# Mutating a minibinder against an FAD-binding domain-containing protein

The target is an FAD-binding domain-containing protein from the Terrabacteria group.

Target sequence: MRDVGLKRGRLYELMHGGRGLLLDQTGRLSVAGWADRVDHVVDESRELDVPAVLLRPDGHVAWVGEDQQDLRVLLPKWFGAAVS

Starting binder sequence: NNLSIDELIKEADKKLKELAALAKQPGGEAEYDNVAKQTINIIRQIFEKAGSKKEARLALRRLMRLFKKYGSSSLNDIKAEMGQFYLDFLARHQ

Predicted starting complex, target first:
């Protein structure tokens, strides 16, 4: 599934109820510990010119970046504690 | 407002520098919040003024360089707001 869309509607079509979405254009990020709550889509979009974006279940942007440790610090804020 | 995208980015640069300094200042939380709101408003105007996807992409890249230059965890919420404005722009320009 390569087309993640740049419209809110298409992004919502990829989002499952109650789950976040990490759109990862680097292929180097992980949502391990939150995979039960966050879908991880590895794809490239020419129009979305950021390395990665994390979306909350309501579709709002929670984070933009490319650093794994930054993402791990941010994930508990919106999604709670990691599953061990 | 008649400011160009270039001028708005220069204003954002000034505000982000100010925010990075305020984030280190004890007791500066109220002033930080006020300047953060102004900064978010400037960034919103940039994407409202962009007339093409090319202009919006260039603005985004310039703003991302500013966030990297001032490298403060306190700026993460503002960067997320920028990301939201950019996605909203792309949705409008389908």
């Amino acid at each position: 599934m390569r087309d993640v869309g740049l419209k809110r509607g298409r992004l919502y079509e990829l989002m499952h109820g109650g789950r976040g979405l990490l759109l990862d254009q680097t292929g180097r990020l992980s949502v391990a510990g939150w995979a039960d709550r966050v879908d991880h889509v590895v794809d490239e979009s020419r129009e979305l010119d950021v390395p990665a974006v994390l979306l909350r279940p309501d579709g709002h942007v929670a984070w933009v970046g490319e650093d794994q440790q930054d993402l791990r610090v941010l994930l508990p804020k919106w999604f709670g504690a990691a599953v061990s | 407002n008649n400011l160009s995208i270039d001028e708005l980015i220069k204003e954002a640069d000034k505000k982000l520098k100010e925010l990075a300094a305020l984030a280190k200042q004890p007791g500066g939380e109220a002033e930080y919040d006020n300047v953060a709101k102004q900064t978010i408003n400037i960034i919103r105007q940039i994407f409202e003024k962009a007339g093409s996807k090319k202009e919006a992409r260039l603005a985004l890249r310039r703003l991302m360089r500013l966030f990297k230059k001032y490298g403060s965890s306190s700026l993460n919420d503002i960067k997320a707001e920028m990301g939201q404005f950019y996605l909203d722009f792309l949705a409008r320009h389908q």

All structures and effects on binding described here are estimates from a structure prediction model, not measurements.

## 1. Lys53Ala and Ala80Leu

With binder mutations Lys53Ala in helix 3 and Ala80Leu in helix 4, the candidate comes out far behind the template, initially the starting design, in the prediction. No reliable binding pose emerges. Alanine cannot keep Lys53's salt bridge to target Glu47, while leucine adds bulk where Ala80 only grazes target Val61, Ala62 and Trp63. Either could be responsible.

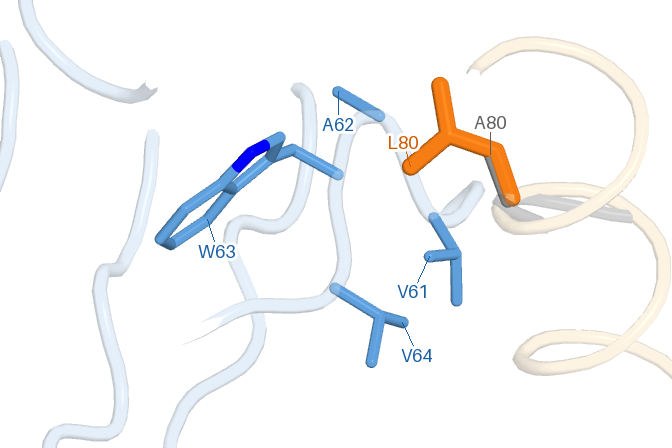
Ala80Leu overlaid on the template's pose near target Val61 to Val64, with the old side chain gray, the new one orange and target residues blue. Throughout, dashed lines are the polar contacts of just the one model drawn; the text follows the consensus of the predictions, so the two can differ.

## 2. Arg57Glu and Ala80Leu

The calculation strongly disfavors Arg57Glu, in helix 3, combined with Ala80Leu, and cannot place the binder with confidence. Arg57 lightly touches target Arg46, Glu47 and Asp49. Glutamate may be repelled by this largely acidic loop, but the accompanying leucine obscures its effect.

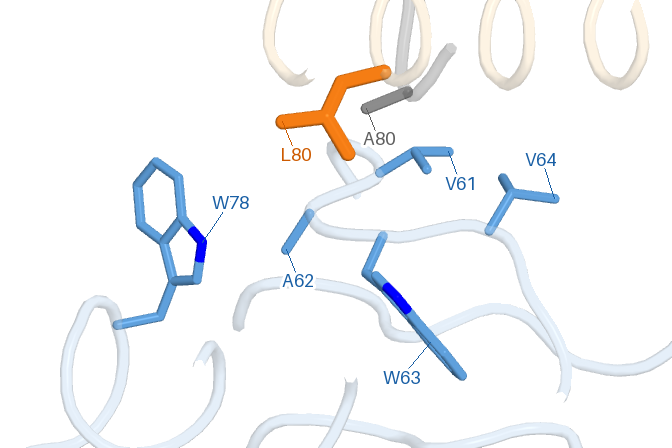
Ala80Leu with target Val61 to Val64 and Trp78.

## 3. Leu60Asp and Tyr86Leu

Pairing Leu60Asp in helix 3 with Tyr86Leu in helix 4 puts the candidate far behind in the prediction, its pose uncertain. In the template, Leu60 rests against target Asp49 and Val50, while Tyr86 lies on target Leu48 and hydrogen-bonds to the Glu47 backbone. The mutations remove the tyrosine hydroxyl and put a negative charge beside Asp49, a plausible source of repulsion.

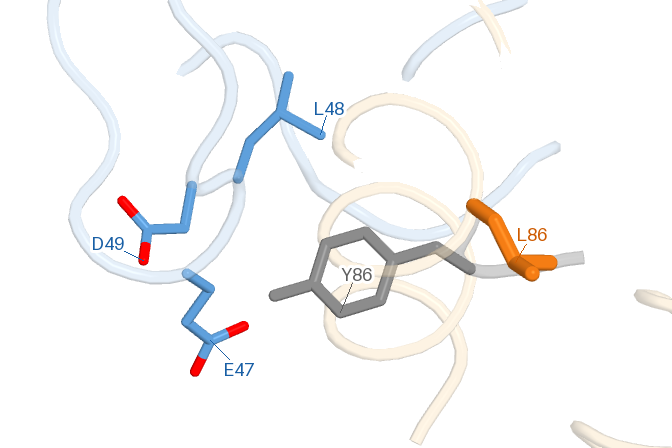
Tyr86Leu overlaid on the template's pose beside target Glu47, Leu48 and Asp49.

## 4. Ala80Tyr and Gln84Met

Ala80Tyr and Gln84Met, both in helix 4, are together heavily disfavored by the calculation. No dependable pose is found. Gln84 contacts target Val61 and hydrogen-bonds to its backbone, a role methionine cannot fill without an amide. Tyrosine may also crowd the neighboring target strand.

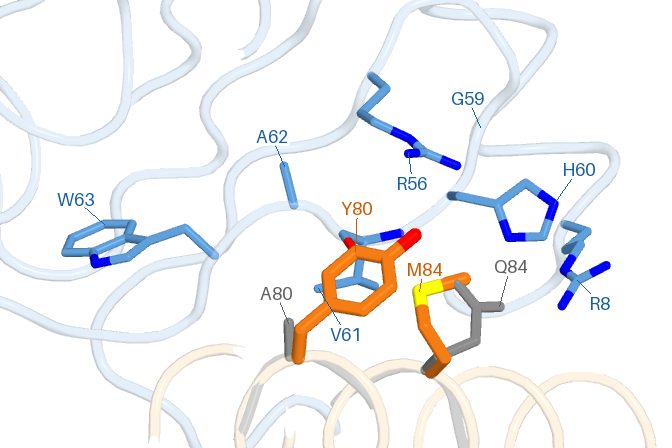
Gln84Met and Ala80Tyr overlaid on the template's pose near target Gly59 to Trp63.

## 5. Lys69Glu and Lys79Arg

With Lys69Glu in helix 3 and Lys79Arg in helix 4, the candidate comes out ahead in the prediction and becomes the template. Position 69 has no persistent target contact before or after. Arg79, like the lysine, lies against target Val64 and hydrogen-bonds to its backbone, and binder Arg57 now settles against target Asp49. Arginine's broader set of hydrogen-bond donors may help, although neither mutation is tested alone.

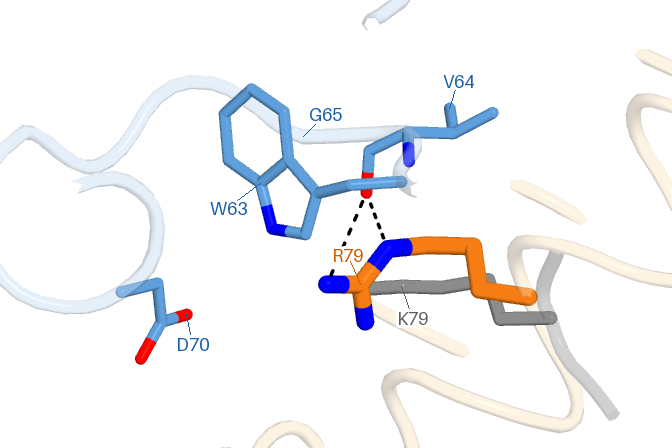
Lys79Arg with target Trp63, Val64, Gly65 and Asp70.

## 6. Leu60Lys and Asp88Trp

Leu60Lys together with Asp88Trp, in helix 4, is strongly disfavored by the calculation. Lys60 keeps the contacts with target Asp49 and Val50, adding a salt bridge and a backbone hydrogen bond to Asp49. Binder Leu90 also reaches target Leu48. However, Trp88 trades the aspartate's salt bridge with target Arg2 for contact with target Met1. That loss may outweigh the gains, or lysine may fit less well than its contacts suggest.

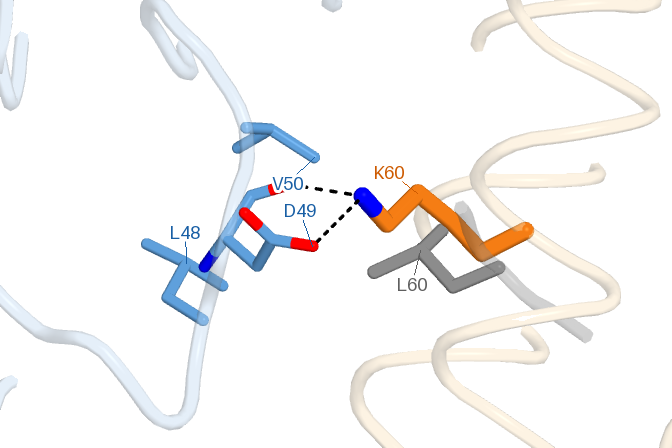
Leu60Lys with target Leu48, Asp49 and Val50.

## 7. Ala91Val

The calculation favors Ala91Val, near the end of helix 4, and this candidate becomes the template. Both side chains rest against target Arg2, and binder Leu90 gains contact with target Leu48. Valine's extra methyl groups probably cover more of the arginine's aliphatic stem and may seat this end of the helix more snugly.

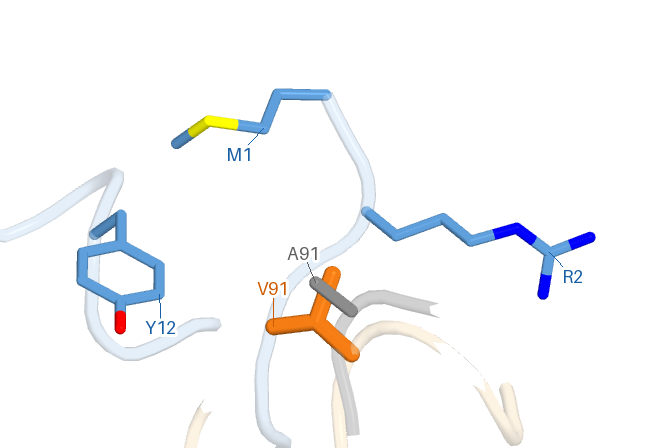
Ala91Val with target Met1, Arg2 and Tyr12.

## 8. Ala80Val and Gln84Val

A candidate carrying Ala80Val and Gln84Val falls far behind in the prediction and has no well-defined pose. Gln84 in the template contacts target His60 and Val61, and valine cannot make its hydrogen bond to the Val61 backbone. Position 80 is again enlarged, and two β-branched residues may also weaken the helix.

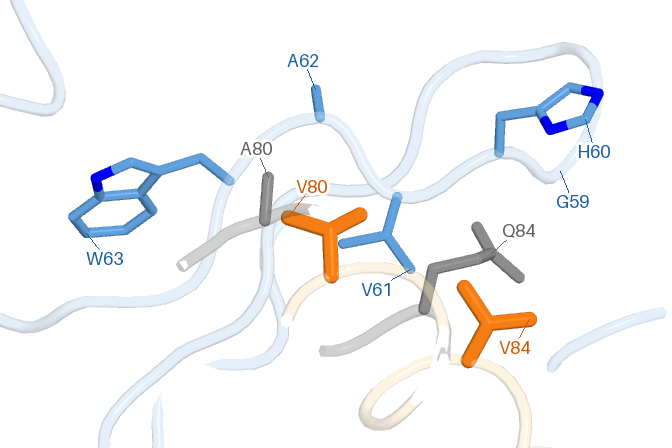
Gln84Val and Ala80Val with target Gly59 to Trp63.

## 9. Tyr86Phe and Leu87His

The calculation heavily disfavors Tyr86Phe with Leu87His, neighbors in helix 4, and leaves the binder's placement unresolved. Both template residues lie against target Leu48, and Tyr86 also contacts Glu47 and bonds to its backbone. Phenylalanine lacks only the hydroxyl, whereas histidine brings a polar ring to a hydrophobic contact, making it a plausible but unconfirmed cause.

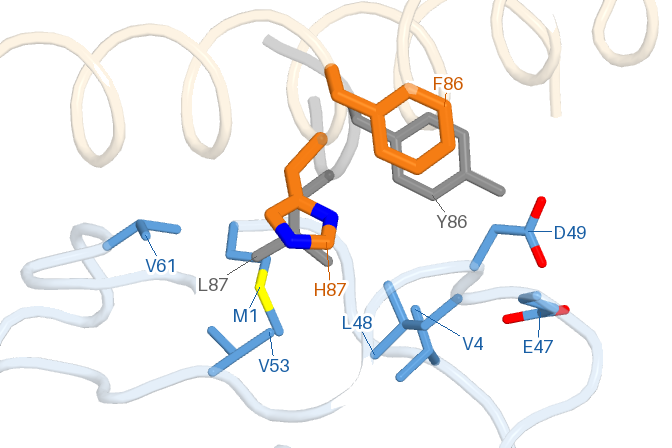
Leu87His and Tyr86Phe with target residues including Val4, Glu47, Leu48 and Val61.

## 10. Tyr86Leu

On its own, Tyr86Leu comes out about level in the prediction, and the template is retained. Leucine keeps the contact with target Leu48 but loses those with Glu47. Elsewhere, binder Arg57 forms a salt bridge with target Asp49 as Arg61 loses its close packing there, while binder Met64 reaches target Val50 and Gln94 reaches Asp3. The tyrosine's hydrogen bond thus appears dispensable, which shifts suspicion to Leu60Asp in candidate 3 and Leu87His in candidate 9.

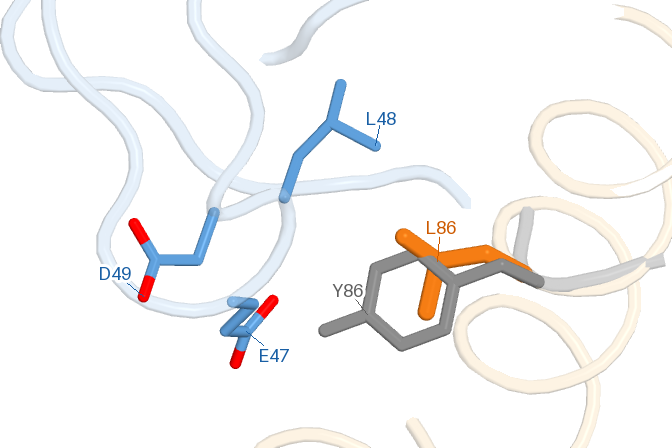
Tyr86Leu with target Glu47, Leu48 and Asp49.

## 11. Leu60Arg and Gln84Val

Combining Leu60Arg with Gln84Val leaves the candidate far behind in the prediction, without a trustworthy pose. Arginine could in principle pair with target Asp49, but it is longer than the leucine resting there. Valine again removes the hydrogen bond to the target Val61 backbone, a loss shared with candidates 4 and 8.

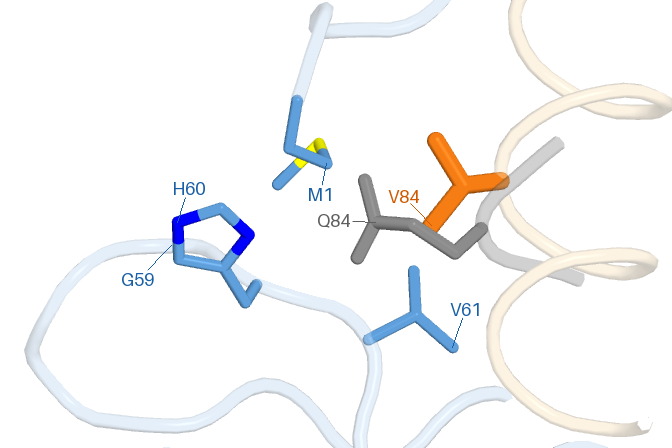
Gln84Val with target Met1, Gly59, His60 and Val61.

## 12. Arg61Thr and Gly83Ser

Arg61Thr in helix 3 and Gly83Ser in helix 4 are jointly disfavored by the calculation, by a wide margin. The predicted pose is unreliable. Threonine cannot reproduce Arg61's salt bridge with target Asp49. Gly83 just brushes target Val61 and Val64, where even serine's small polar side chain might be unwelcome.

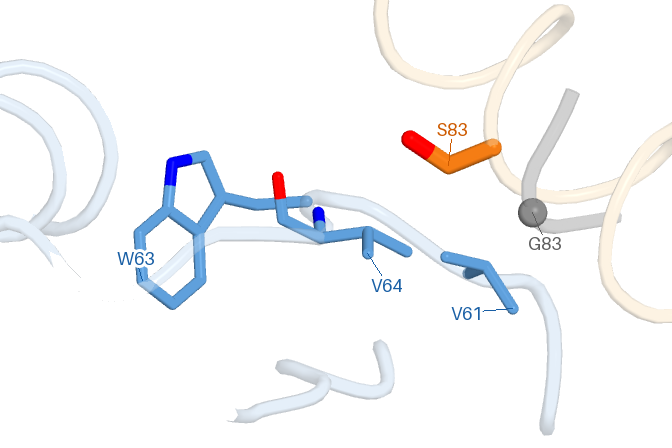
Gly83Ser with target Val61, Trp63 and Val64.

## 13. Leu60Trp and Arg79His

The candidate with Leu60Trp and Arg79His comes out far behind in the prediction, and no convincing complex forms. In the current template, Arg79 makes a salt bridge with target Asp70 besides its contacts with Val64. Histidine, shorter and mostly neutral, is unlikely to serve both sites. Tryptophan may also be too bulky beside target Asp49 and Val50.

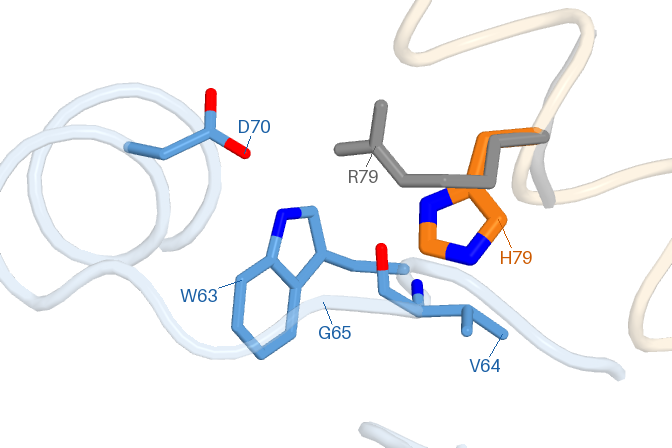
Arg79His overlaid on the template's pose near target Trp63, Val64, Gly65 and Asp70.

## 14. Arg61Met

The single mutation Arg61Met is strongly disfavored by the calculation. Arginine lies against target Asp49 and pairs with its charge, whereas methionine only skims it. Binder Tyr86 also loses its packing against target Glu47, though Ala80 gains contact with target Val61. Since methionine is also long and flexible, the missing charge is the likely cause, consistent with candidate 12.

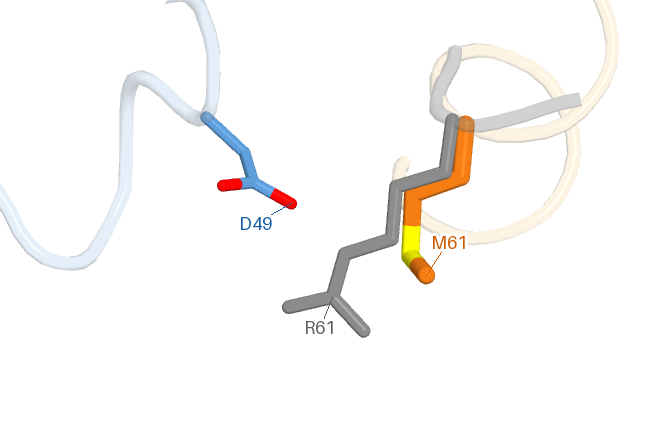
Arg61Met with target Asp49.

## 15. Ala80Leu

Ala80Leu alone drops the candidate far behind in the prediction, with no credible pose. Alanine's faint contact with target Val61, Ala62 and Trp63 therefore seems to mark a tight space rather than a cavity to fill. Crowding here could also account for candidates 1, 2, 4 and 8, leaving the effects of their other mutations unknown.

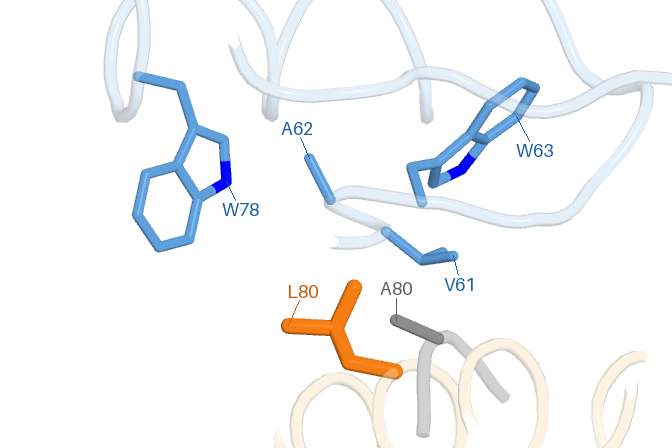
Ala80Leu with target Val61, Ala62, Trp63 and Trp78.

## 16. Tyr32Arg and Leu60Thr

Tyr32Arg in helix 2, combined with Leu60Thr, is favored by the calculation, and both are carried forward. Neither residue at position 32 holds a lasting target contact. Thr60 touches target Asp49 and Val50 more lightly than leucine does. Binder Met64 now reaches target Val50, and Tyr86 gives up packing on Glu47 to lie against Asp49 and hydrogen-bond to its backbone. The smaller threonine may make room for these shifts, but its contribution is not isolated.

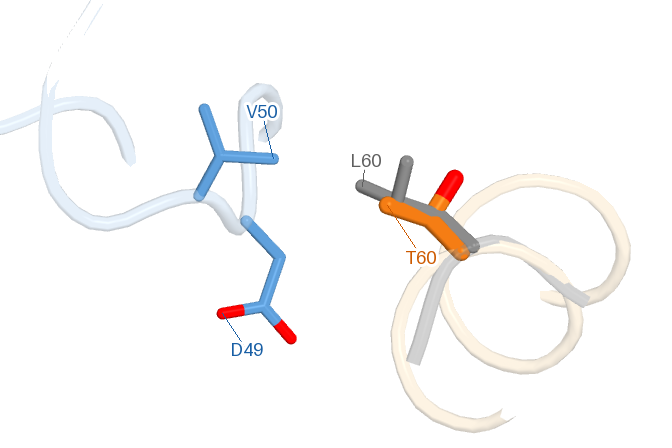
Leu60Thr with target Asp49 and Val50.

## Final design and target preferences

Candidate 16 is the best overall, carrying Tyr32Arg, Leu60Thr, Lys69Glu, Lys79Arg and Ala91Val. It comes out far ahead of the starting design in the prediction, with a confidently modelled interface.

Final binder sequence: NNLSIDELIKEADKKLKELAALAKQPGGEAERDNVAKQTINIIRQIFEKAGSKKEARLATRRLMRLFKEYGSSSLNDIRAEMGQFYLDFLVRHQ

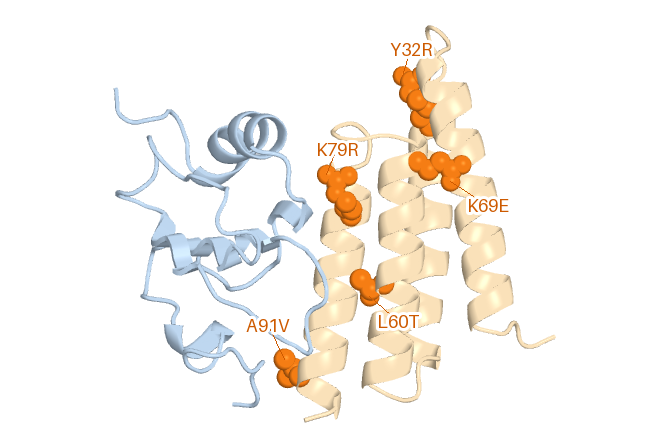
The final complex, with the target pale blue, the binder pale orange and side chains that differ from the start as orange spheres.

The predictions favor positive charge on binder helix 3 facing the target's acidic loop. Arg61 against Asp49 has the clearest support, accompanied by Arg57 on the same residue and Lys53 on Glu47. Position 60 accommodates small, neutral threonine, while charged or bulky replacements appear only in disfavored pairs.

On helix 4, the favored designs use long polar side chains to reach the target's backbone: Arg79 to Val64 and Gln84 to Val61. Arg79 and Asn76 also engage target Asp70, and binder Asp77 pairs with target Lys77. Nonpolar packing comes from binder Met64 on target Val50 and Val64, from Tyr86, Leu87 and Leu90 around Leu48, and from Val91 on Arg2. Leucine serves about as well as tyrosine at position 86 in the template where it is tested alone.

The predictions argue most directly against enlarging binder Ala80 or removing the charge of Arg61. On weaker evidence from paired mutations, they also favor keeping Gly83 small, Leu87 nonpolar, Asp88 acidic, and Arg79 and Gln84 intact.